Researcher: The surface the binder is to cover takes in a helix near the C-terminus, a strand and nearby loops of a DUF2969 domain-containing protein from Fructobacillus, possibly just one domain of it.

The target sequence is: MSKKNQSFAVSLKKEGDLVKVFVDEREIGQIEENQGTFAGTLGKQVVIASAQSEDEALQAMLASYNLYY

The starting antibody Fv is: VH: EVQLVQSGAEVKKPGESLKISCKGSGYSSTVLFDGWVRQMPGKGLEWMGIIFLYLNDTRYSPSFQGQVTISADKSISTAYLQWSSLKASDTAMYYCARWEVLNYYLALGIWGQGTMVTVSS VL: DIQMTQSPSTLSASVGDRVTITCRASQSISNYLAWYQQRPGKAPKLLIYKASNLLSGVPSRFSGSGSGTEFTLTISSLQPDDFATYYCQHQPYRGKPSTFGQGTKVEIK

Predicted starting complex, target first:
């Protein structure tokens, strides 16, 4: 699953209950759904614990990624 | 509606310490990045640094590294800017601003009203 | 660190003029550039993010363009409220510190 309309290369890959997030072909983290909320992790760091959507978690991860990497 | 409310103007003498605050009001996400911007009288904007309030993780502009302390208390949605020993050259307007996530991108979309700090003998 | 250089530093214009302000980055920042307006005595206000995206509520006479190292802010027909100082800012990209340009003051001719 790839994000359309982004200026950088973002792709998503669903592996079981996880959505892995890639930027420029490098895995940067993952999103995990737990009972209707979404946790976003960048590397080993949880950057958002209880997003209300996958998109909110993804936005938090990519914003954080751009800040640190 | 999210607003950033800064602490009031300060008049200080060289050598004194100071901690100014920036409090968010209204609802916000769990991803809170606040930054500080200096504007010396008649000069442009200078980026000082950013804090991720949730993680209490800071990143300073090289010009301000070791010159100020940026901190936060996430339980009250408040970021702080702190000097241990003020100098006359610290006289400036200090803005806080919140980085908003706009289409996967960070921009300073919400600004505080500014805190004027005057340091004079 | 990435240096942001604006030109011109000061610009004199009349109501109705087309105004173009440029911002140059010392190294590529892709399209991770924001534009801000600061009226005298006021806090800055975000106009444009990601080089060309107008923030909701910003008049359509404002536009941004560019990528890499060269960016422009254009005001298609200057209005009285547009006499202000404009700043570009490198938005966070590849962990680089955010920096502002030195500003462009747009004054009444």
């Amino acid at each position: 699953m790839s994000k359309k309309n982004q200026s950088f290369a973002v792709s998503l890959k669903k592996e079981g209950d996880l959505v892995k997030v890639f930027v420029d072909e490098r895995e940067i983290g993952q999103i995990e759904e737990n009972q209707g909320t979404f946790a976003g992790t960048l590397g080993k760091q949880v950057v958002i614990a209880s997003a209300q959507s996958e998109d909110e978690a993804l936005q938090a991860m990519l914003a954080s990624y751009n800040l640190y990497y | 509606e999210v607003q950033l409310v800064q602490s009031g103007a300060e008049v200080k003498k060289p050598g004194e310490s100071l901690k100014i605050s920036c409090k968010g009001s209204g609802y916000s996400s769990t991803v809170l990045f606040d930054g500080w911007v200096r504007q010396m009288p008649g000069k442009g904007l200078e980026w000082m640094g950013i804090i991720f309030l949730y993680l209490n993780d800071t990143r300073y502009s090289p010009s301000f590294q070791g010159q100020v302390t940026i901190s936060a208390d996430k339980s009250i949605s408040t970021a702080y800017l702190q000097w241990s020993s003020l100098k006359a050259s610290d006289t400036a307007m200090y803005y806080c601003a919140r980085w908003e996530v706009l289409n996967y991108y960070l921009a300073l979309g919400i600004w505080g009203q500014g805190t004027m700090v005057t340091v004079s003998s | 660190d990435i240096q942001m250089t604006q030109s011109p530093s000061t610009l004199s214009a009349s109501v109705g003029d087309r105004v173009t302000i440029t911002c140059r980055a010392s190294q590529s920042i892709s399209n991770y550039l924001a534009w801000y307006q600061q009226r005298p005595g006021k806090a800055p206000k975000l106009l444009i993010y990601k080089a060309s995206n107008l923030l909701s509520g910003v008049p359509s006479r404002f536009s941004g363009s560019g990528s890499g190292t060269e960016f422009t802010l254009t005001i298609s027909s200057l209005q009285p409220d547009d006499f202000a100082t404009y700043y570009c800012q490198h938005q966070p990209y590849r962990g680089k510190p955010s920096t502002f340009g030195q500003g462009t003051k747009v004054e009444i001719k």

Modeller: All structures and binding effects discussed here are predicted, not measured. H: and L: mark the heavy and light chains, and unprefixed residues are the target's. Numbering is sequential along each chain, not an antibody scheme. The starting Fv, our first baseline, has no reliably modelled position on the target.

Researcher: What does H:I50->M + L:P92->T do, in CDR-H2 and CDR-L3?

Modeller: The pair is predicted to impair binding, so the baseline stays. Methionine is more flexible than isoleucine, and threonine frees a backbone that proline restrains. Neither complex is placed with confidence, so contacts cannot explain the drop.

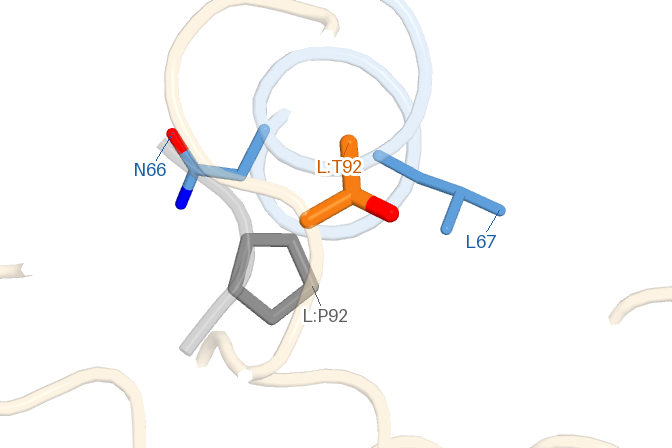
L:P92->T near N66 and L67, with the old side chain gray, the new one orange and target residues blue. Here and below, any dashes link polar atoms that lie close in one sampled model; the discussion ignores those that don't recur across predictions.

Researcher: And L:P92->F + L:G95->D, both in CDR-L3?

Modeller: Computed binding goes down, and both are discarded. Removing a proline and a glycine could reshape the loop, but the placement remains uncertain and their effects cannot be separated.

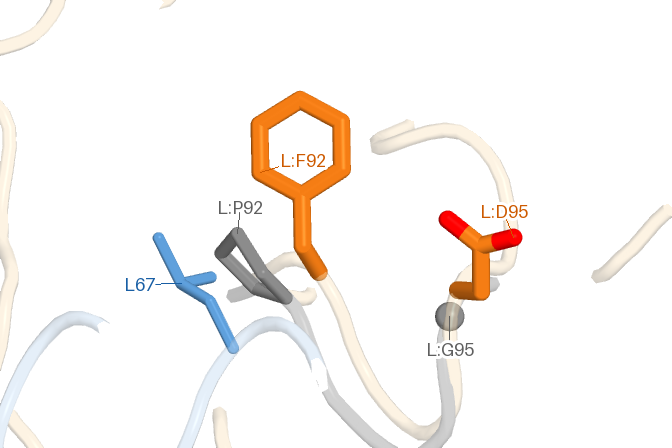
L:P92->F + L:G95->D with L67, the old binder superimposed on the new pose.

Researcher: How does H:R59->Y in CDR-H2 fare?

Modeller: It ranks lower, so arginine stays. A long, positively charged hydrogen-bond donor gives way to a neutral ring, though without a trustworthy pose I cannot say which property matters.

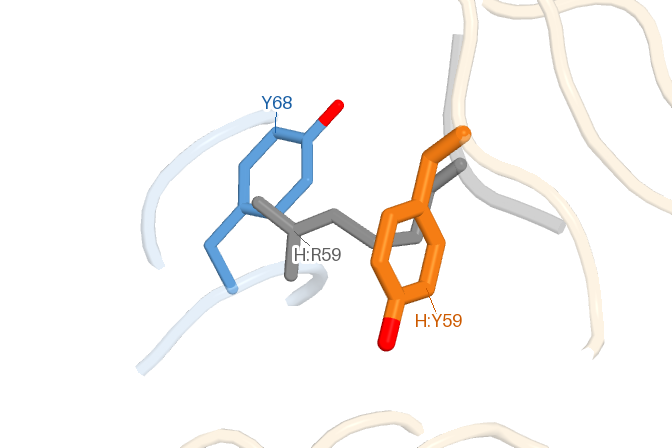
H:R59->Y with Y68, the old binder superimposed on the new pose.

Researcher: What about H:T30->N in CDR-H1?

Modeller: Predicted binding is essentially unchanged. One small polar residue replaces another, the binding position is still unresolved, and the baseline keeps threonine.

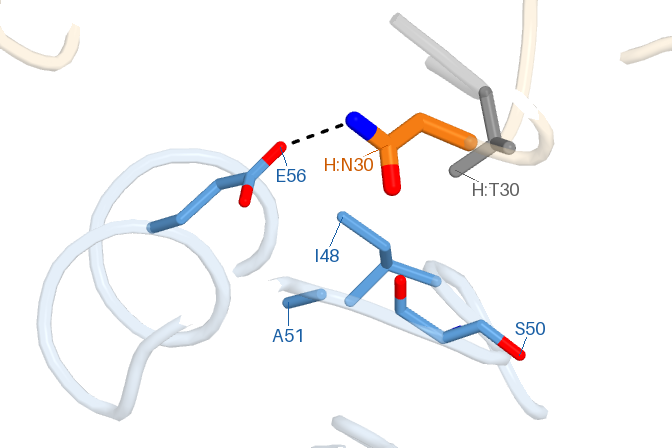
H:T30->N shown with I48, S50, A51 and E56.

Researcher: Does H:Y54->I in CDR-H2 make a difference?

Modeller: It ranks about level and is not adopted. Isoleucine stays hydrophobic while giving up the ring and hydroxyl. With neither version convincingly placed, the tie says little about what this position needs.

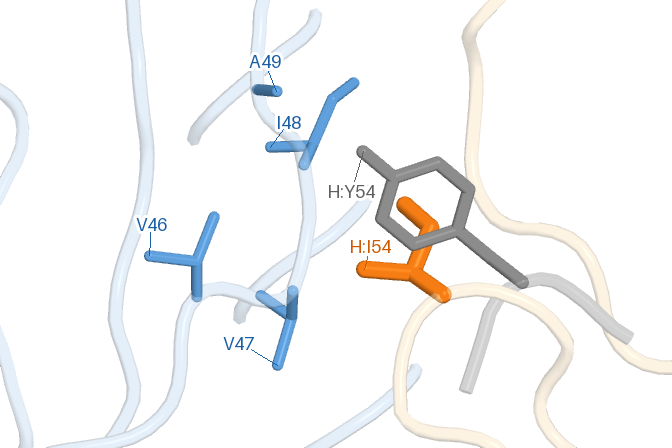
H:Y54->I beside V46, V47, I48 and A49.

Researcher: What happens with L:G95->F?

Modeller: It is predicted to diminish binding, so glycine remains. A bulky ring may restrict CDR-L3, although there are no dependable contacts to support that inference.

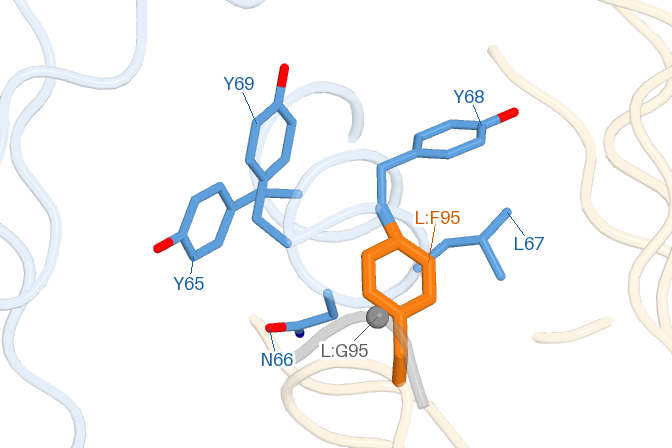
L:G95->F alongside Y65 through Y69.

Researcher: And H:L102->Y in CDR-H3?

Modeller: Computed binding hardly moves. The larger, more polar side chain leaves the pose as doubtful as before, and the baseline is still the starting Fv.

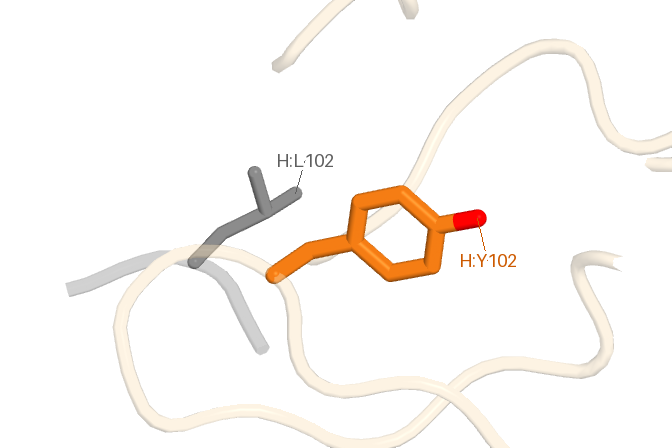
H:L102->Y, with no target residue near enough to draw.

Researcher: What comes of H:F52->S in CDR-H2?

Modeller: This replacement is predicted to improve binding and becomes the baseline. The complex now has a credible pose, in which the serine only grazes Y68. Since it contributes so little contact itself, the likely benefit is removal of a ring that obstructed the approach to Y68.

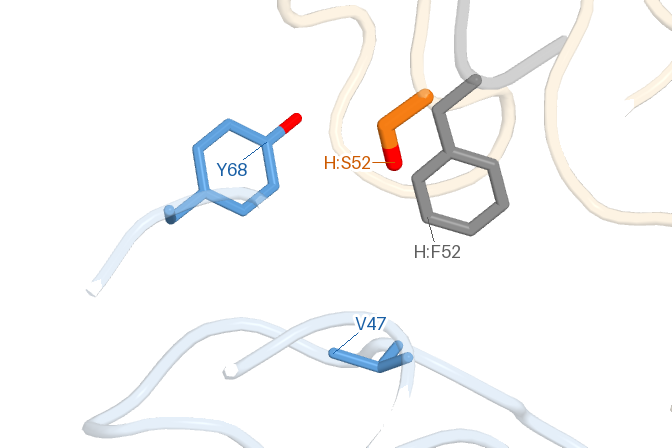
H:F52->S with V47 and Y68.

Researcher: From there, what does H:I50->V do?

Modeller: Predicted binding is about the same, so isoleucine stays. Both branched hydrophobic side chains rest against L67. With valine, H:S52 and H:D57 gain backbone hydrogen bonds to Y68, while H:R59 moves its hydrogen bond from the backbone of L67 to that of Y68. The rearrangement brings no clear net benefit.

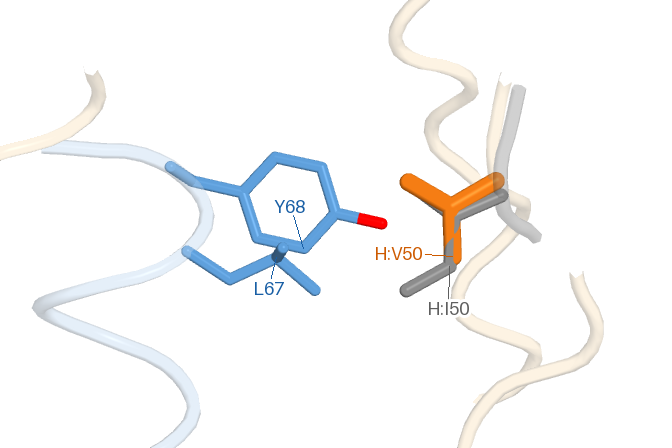
H:I50->V next to L67 and Y68.

Researcher: How about H:Y54->D + L:P92->S?

Modeller: Predicted binding is reduced, and neither is kept. In the baseline, H:Y54 lies against V46 and L:P92 against L67, whereas the new design cannot be placed reliably. Putting a charge and a small polar group at hydrophobic contacts is a plausible cause, but either replacement could be responsible.

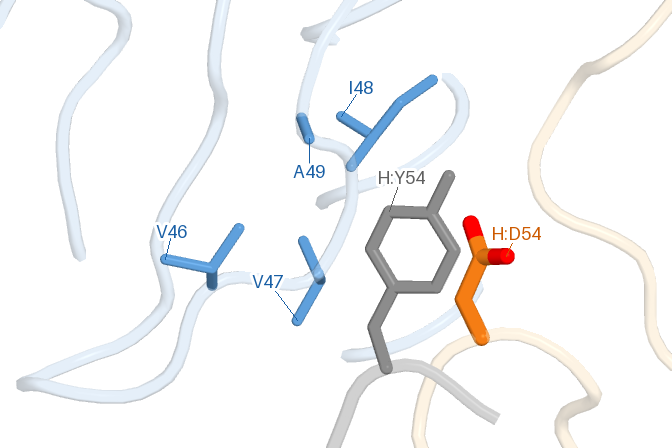
H:Y54->D shown with V46, V47, I48 and A49.

Researcher: What is the result of H:L55->N + L:Y93->I, in CDR-H2 and CDR-L3?

Modeller: The design ranks higher, and both are carried forward. H:L55 leans on Q45, while the asparagine hydrogen-bonds to the backbone of V46. An amide suits a strand with backbone groups available for pairing. L:Y93 brushes S7 and N66, and the isoleucine brushes only N66.

The pose also shifts. H:V31 gains contact with Q59 and A63 on the helix, and H:F33 with A63. Meanwhile H:Y54 leaves V46, H:V101 leaves Q59, and H:R59 loses its hydrogen bond to the L67 backbone. The gain may come from this reseating, and neither replacement can take the credit alone.

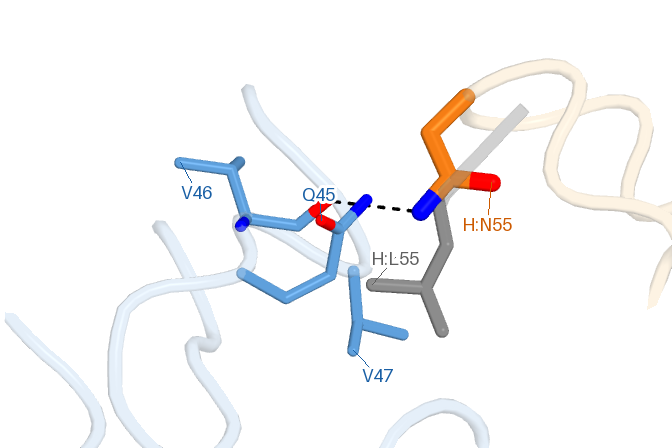
H:L55->N with Q45, V46 and V47, the old binder superimposed on the new pose.

Researcher: And H:T58->F + H:Y104->S, in CDR-H2 and CDR-H3?

Modeller: Computed binding goes down sharply, so the baseline stands. H:T58 makes only glancing contact with Y68, while H:Y104 sits against N5 and Q6. After the replacements, the pose is no longer dependable. Serine may be too short to cover that N-terminal loop, or phenylalanine may crowd CDR-H2.

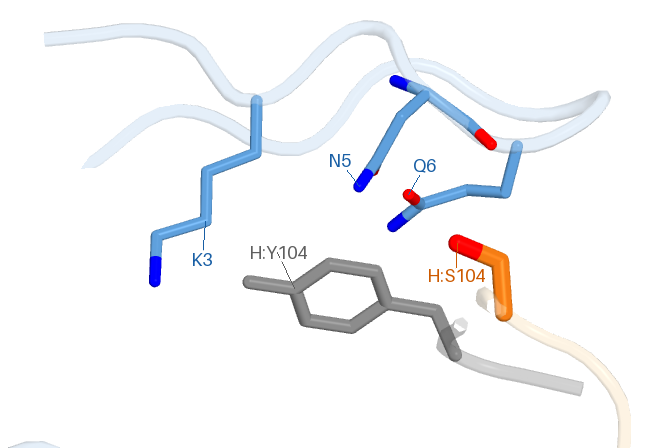
H:Y104->S with K3, N5 and Q6, the variant superimposed on the earlier pose.

Researcher: What does L:G95->F do in this baseline?

Modeller: It ranks far lower and is rejected. The glycine forms backbone-to-backbone hydrogen bonds with N66 and Y69, and with phenylalanine the model loses confidence in the placement. So close an approach probably depends on glycine's small size or flexibility, which also fits the earlier losses in designs that replace it.

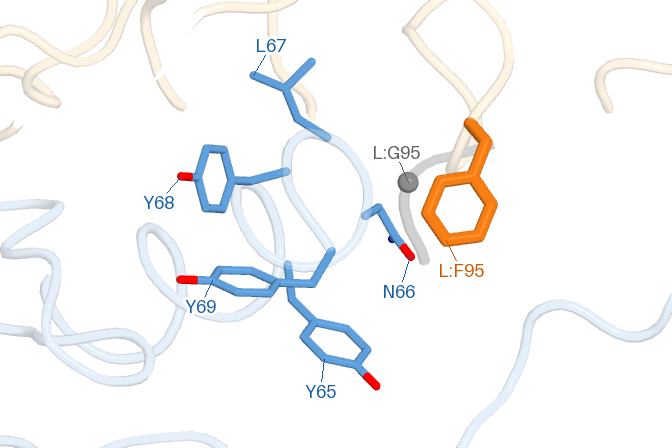
L:G95->F with the target stretch from Y65 to Y69.

Researcher: How does H:Y105->P in CDR-H3 turn out?

Modeller: It is predicted to impair binding severely, so tyrosine is retained. The tyrosine only skims Q6 and S7, yet the proline design has no reliable pose. Such light contact hardly explains the loss. Proline restricts the backbone and lacks an amide hydrogen, so it may distort the loop.

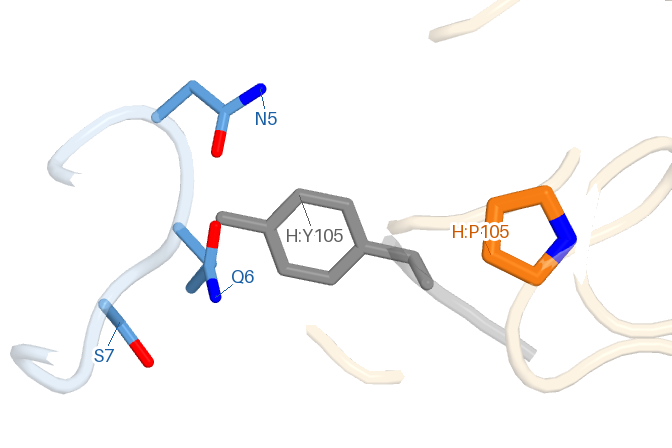
H:Y105->P with N5, Q6 and S7, the variant superimposed on the earlier pose.

Researcher: What about H:D57->L in CDR-H2?

Modeller: It is predicted to boost binding and joins the baseline. Both residues make a backbone hydrogen bond to Y68 and lie against it, but leucine offers the ring a nonpolar partner and probably avoids the cost of partly burying a charge. H:R59 also moves its hydrogen bond from the Y68 backbone to the L67 backbone, and L:K50 gains one to S7.

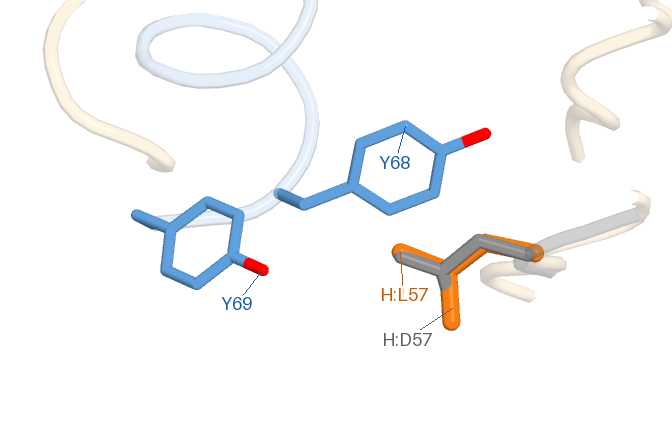
H:D57->L beside Y68 and Y69.

Researcher: And H:F33->Y in CDR-H1?

Modeller: Predicted binding is greatly reduced, so phenylalanine stays. It nestles against A63, S64, L67 and Y68, and tyrosine keeps all but A63. H:V31 also loses A63, and L:K50 loses its hydrogen bond to S7. A new hydrogen bond from H:N55 to Q45 and contact between H:V101 and Q59 do not compensate. The added hydroxyl may not fit this snug, largely nonpolar site, nudging CDR-H1 off the helix.

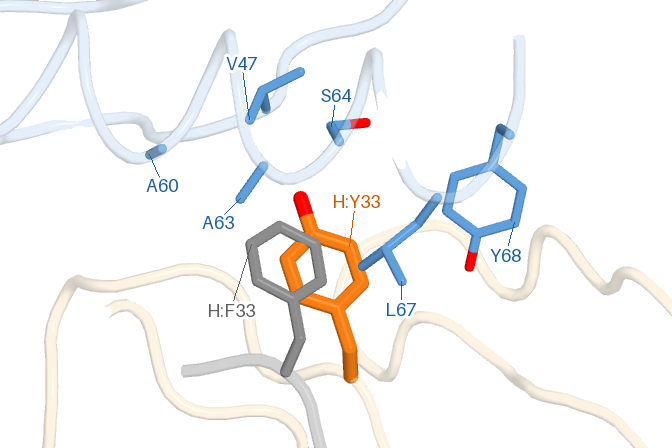
H:F33->Y with V47, A60, A63, S64, L67 and Y68.

Researcher: Which design is best overall?

Modeller: The one carrying H:F52->S + H:L55->N + H:D57->L + L:Y93->I. It ranks far higher than the start, and its interface is predicted with confidence.

Its sequences are: VH: EVQLVQSGAEVKKPGESLKISCKGSGYSSTVLFDGWVRQMPGKGLEWMGIISLYNNLTRYSPSFQGQVTISADKSISTAYLQWSSLKASDTAMYYCARWEVLNYYLALGIWGQGTMVTVSS VL: DIQMTQSPSTLSASVGDRVTITCRASQSISNYLAWYQQRPGKAPKLLIYKASNLLSGVPSRFSGSGSGTEFTLTISSLQPDDFATYYCQHQPIRGKPSTFGQGTKVEIK

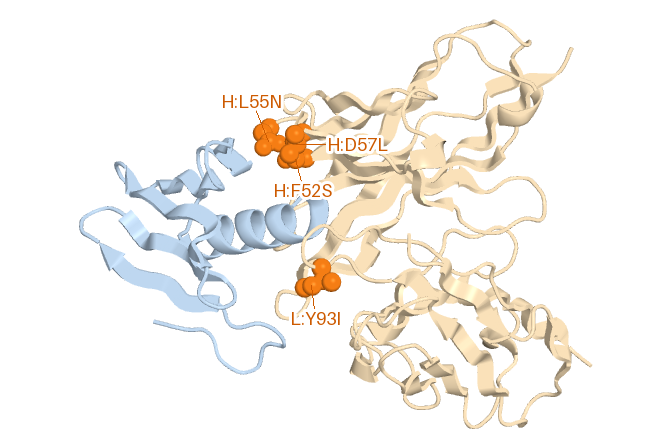
The whole final complex, with the target pale blue, the binder pale orange and side chains that differ from the start as orange spheres.

Researcher: What does this target want from a binder?

Modeller: The predictions favor hydrophobic cover for the helix, especially A63, L67 and Y68. H:F33 spans all of these, H:V31 and H:L106 meet A63, and H:I50, H:W99, H:L106 and L:P92 surround L67. Valine does about as well at H:50. Near Y68, they favor a small residue at H:52 and a nonpolar one at H:57, each making a backbone hydrogen bond to it.

The target's backbone offers further anchors: V46 for the amide of H:N55, L67 for H:R59, and N66 for L:R94 and L:G95. Around the edges, H:Y54 covers I48 and A60, H:Y104 covers Q6 and L62, and H:Y105 and L:I93 meet F8. S7 hydrogen-bonds with H:Y105 and L:K50, and L:R94 forms a salt bridge with D24. Many of these roles are inferred from the modelled structure alone.

The predictions argue against a bulky ring at H:52 or L:95, an added hydroxyl at H:33, aspartate at H:57 and proline at H:105. Less certainly, since the evidence comes from paired replacements, they favor keeping the aromatic side chains at H:54 and H:104 and the proline at L:92.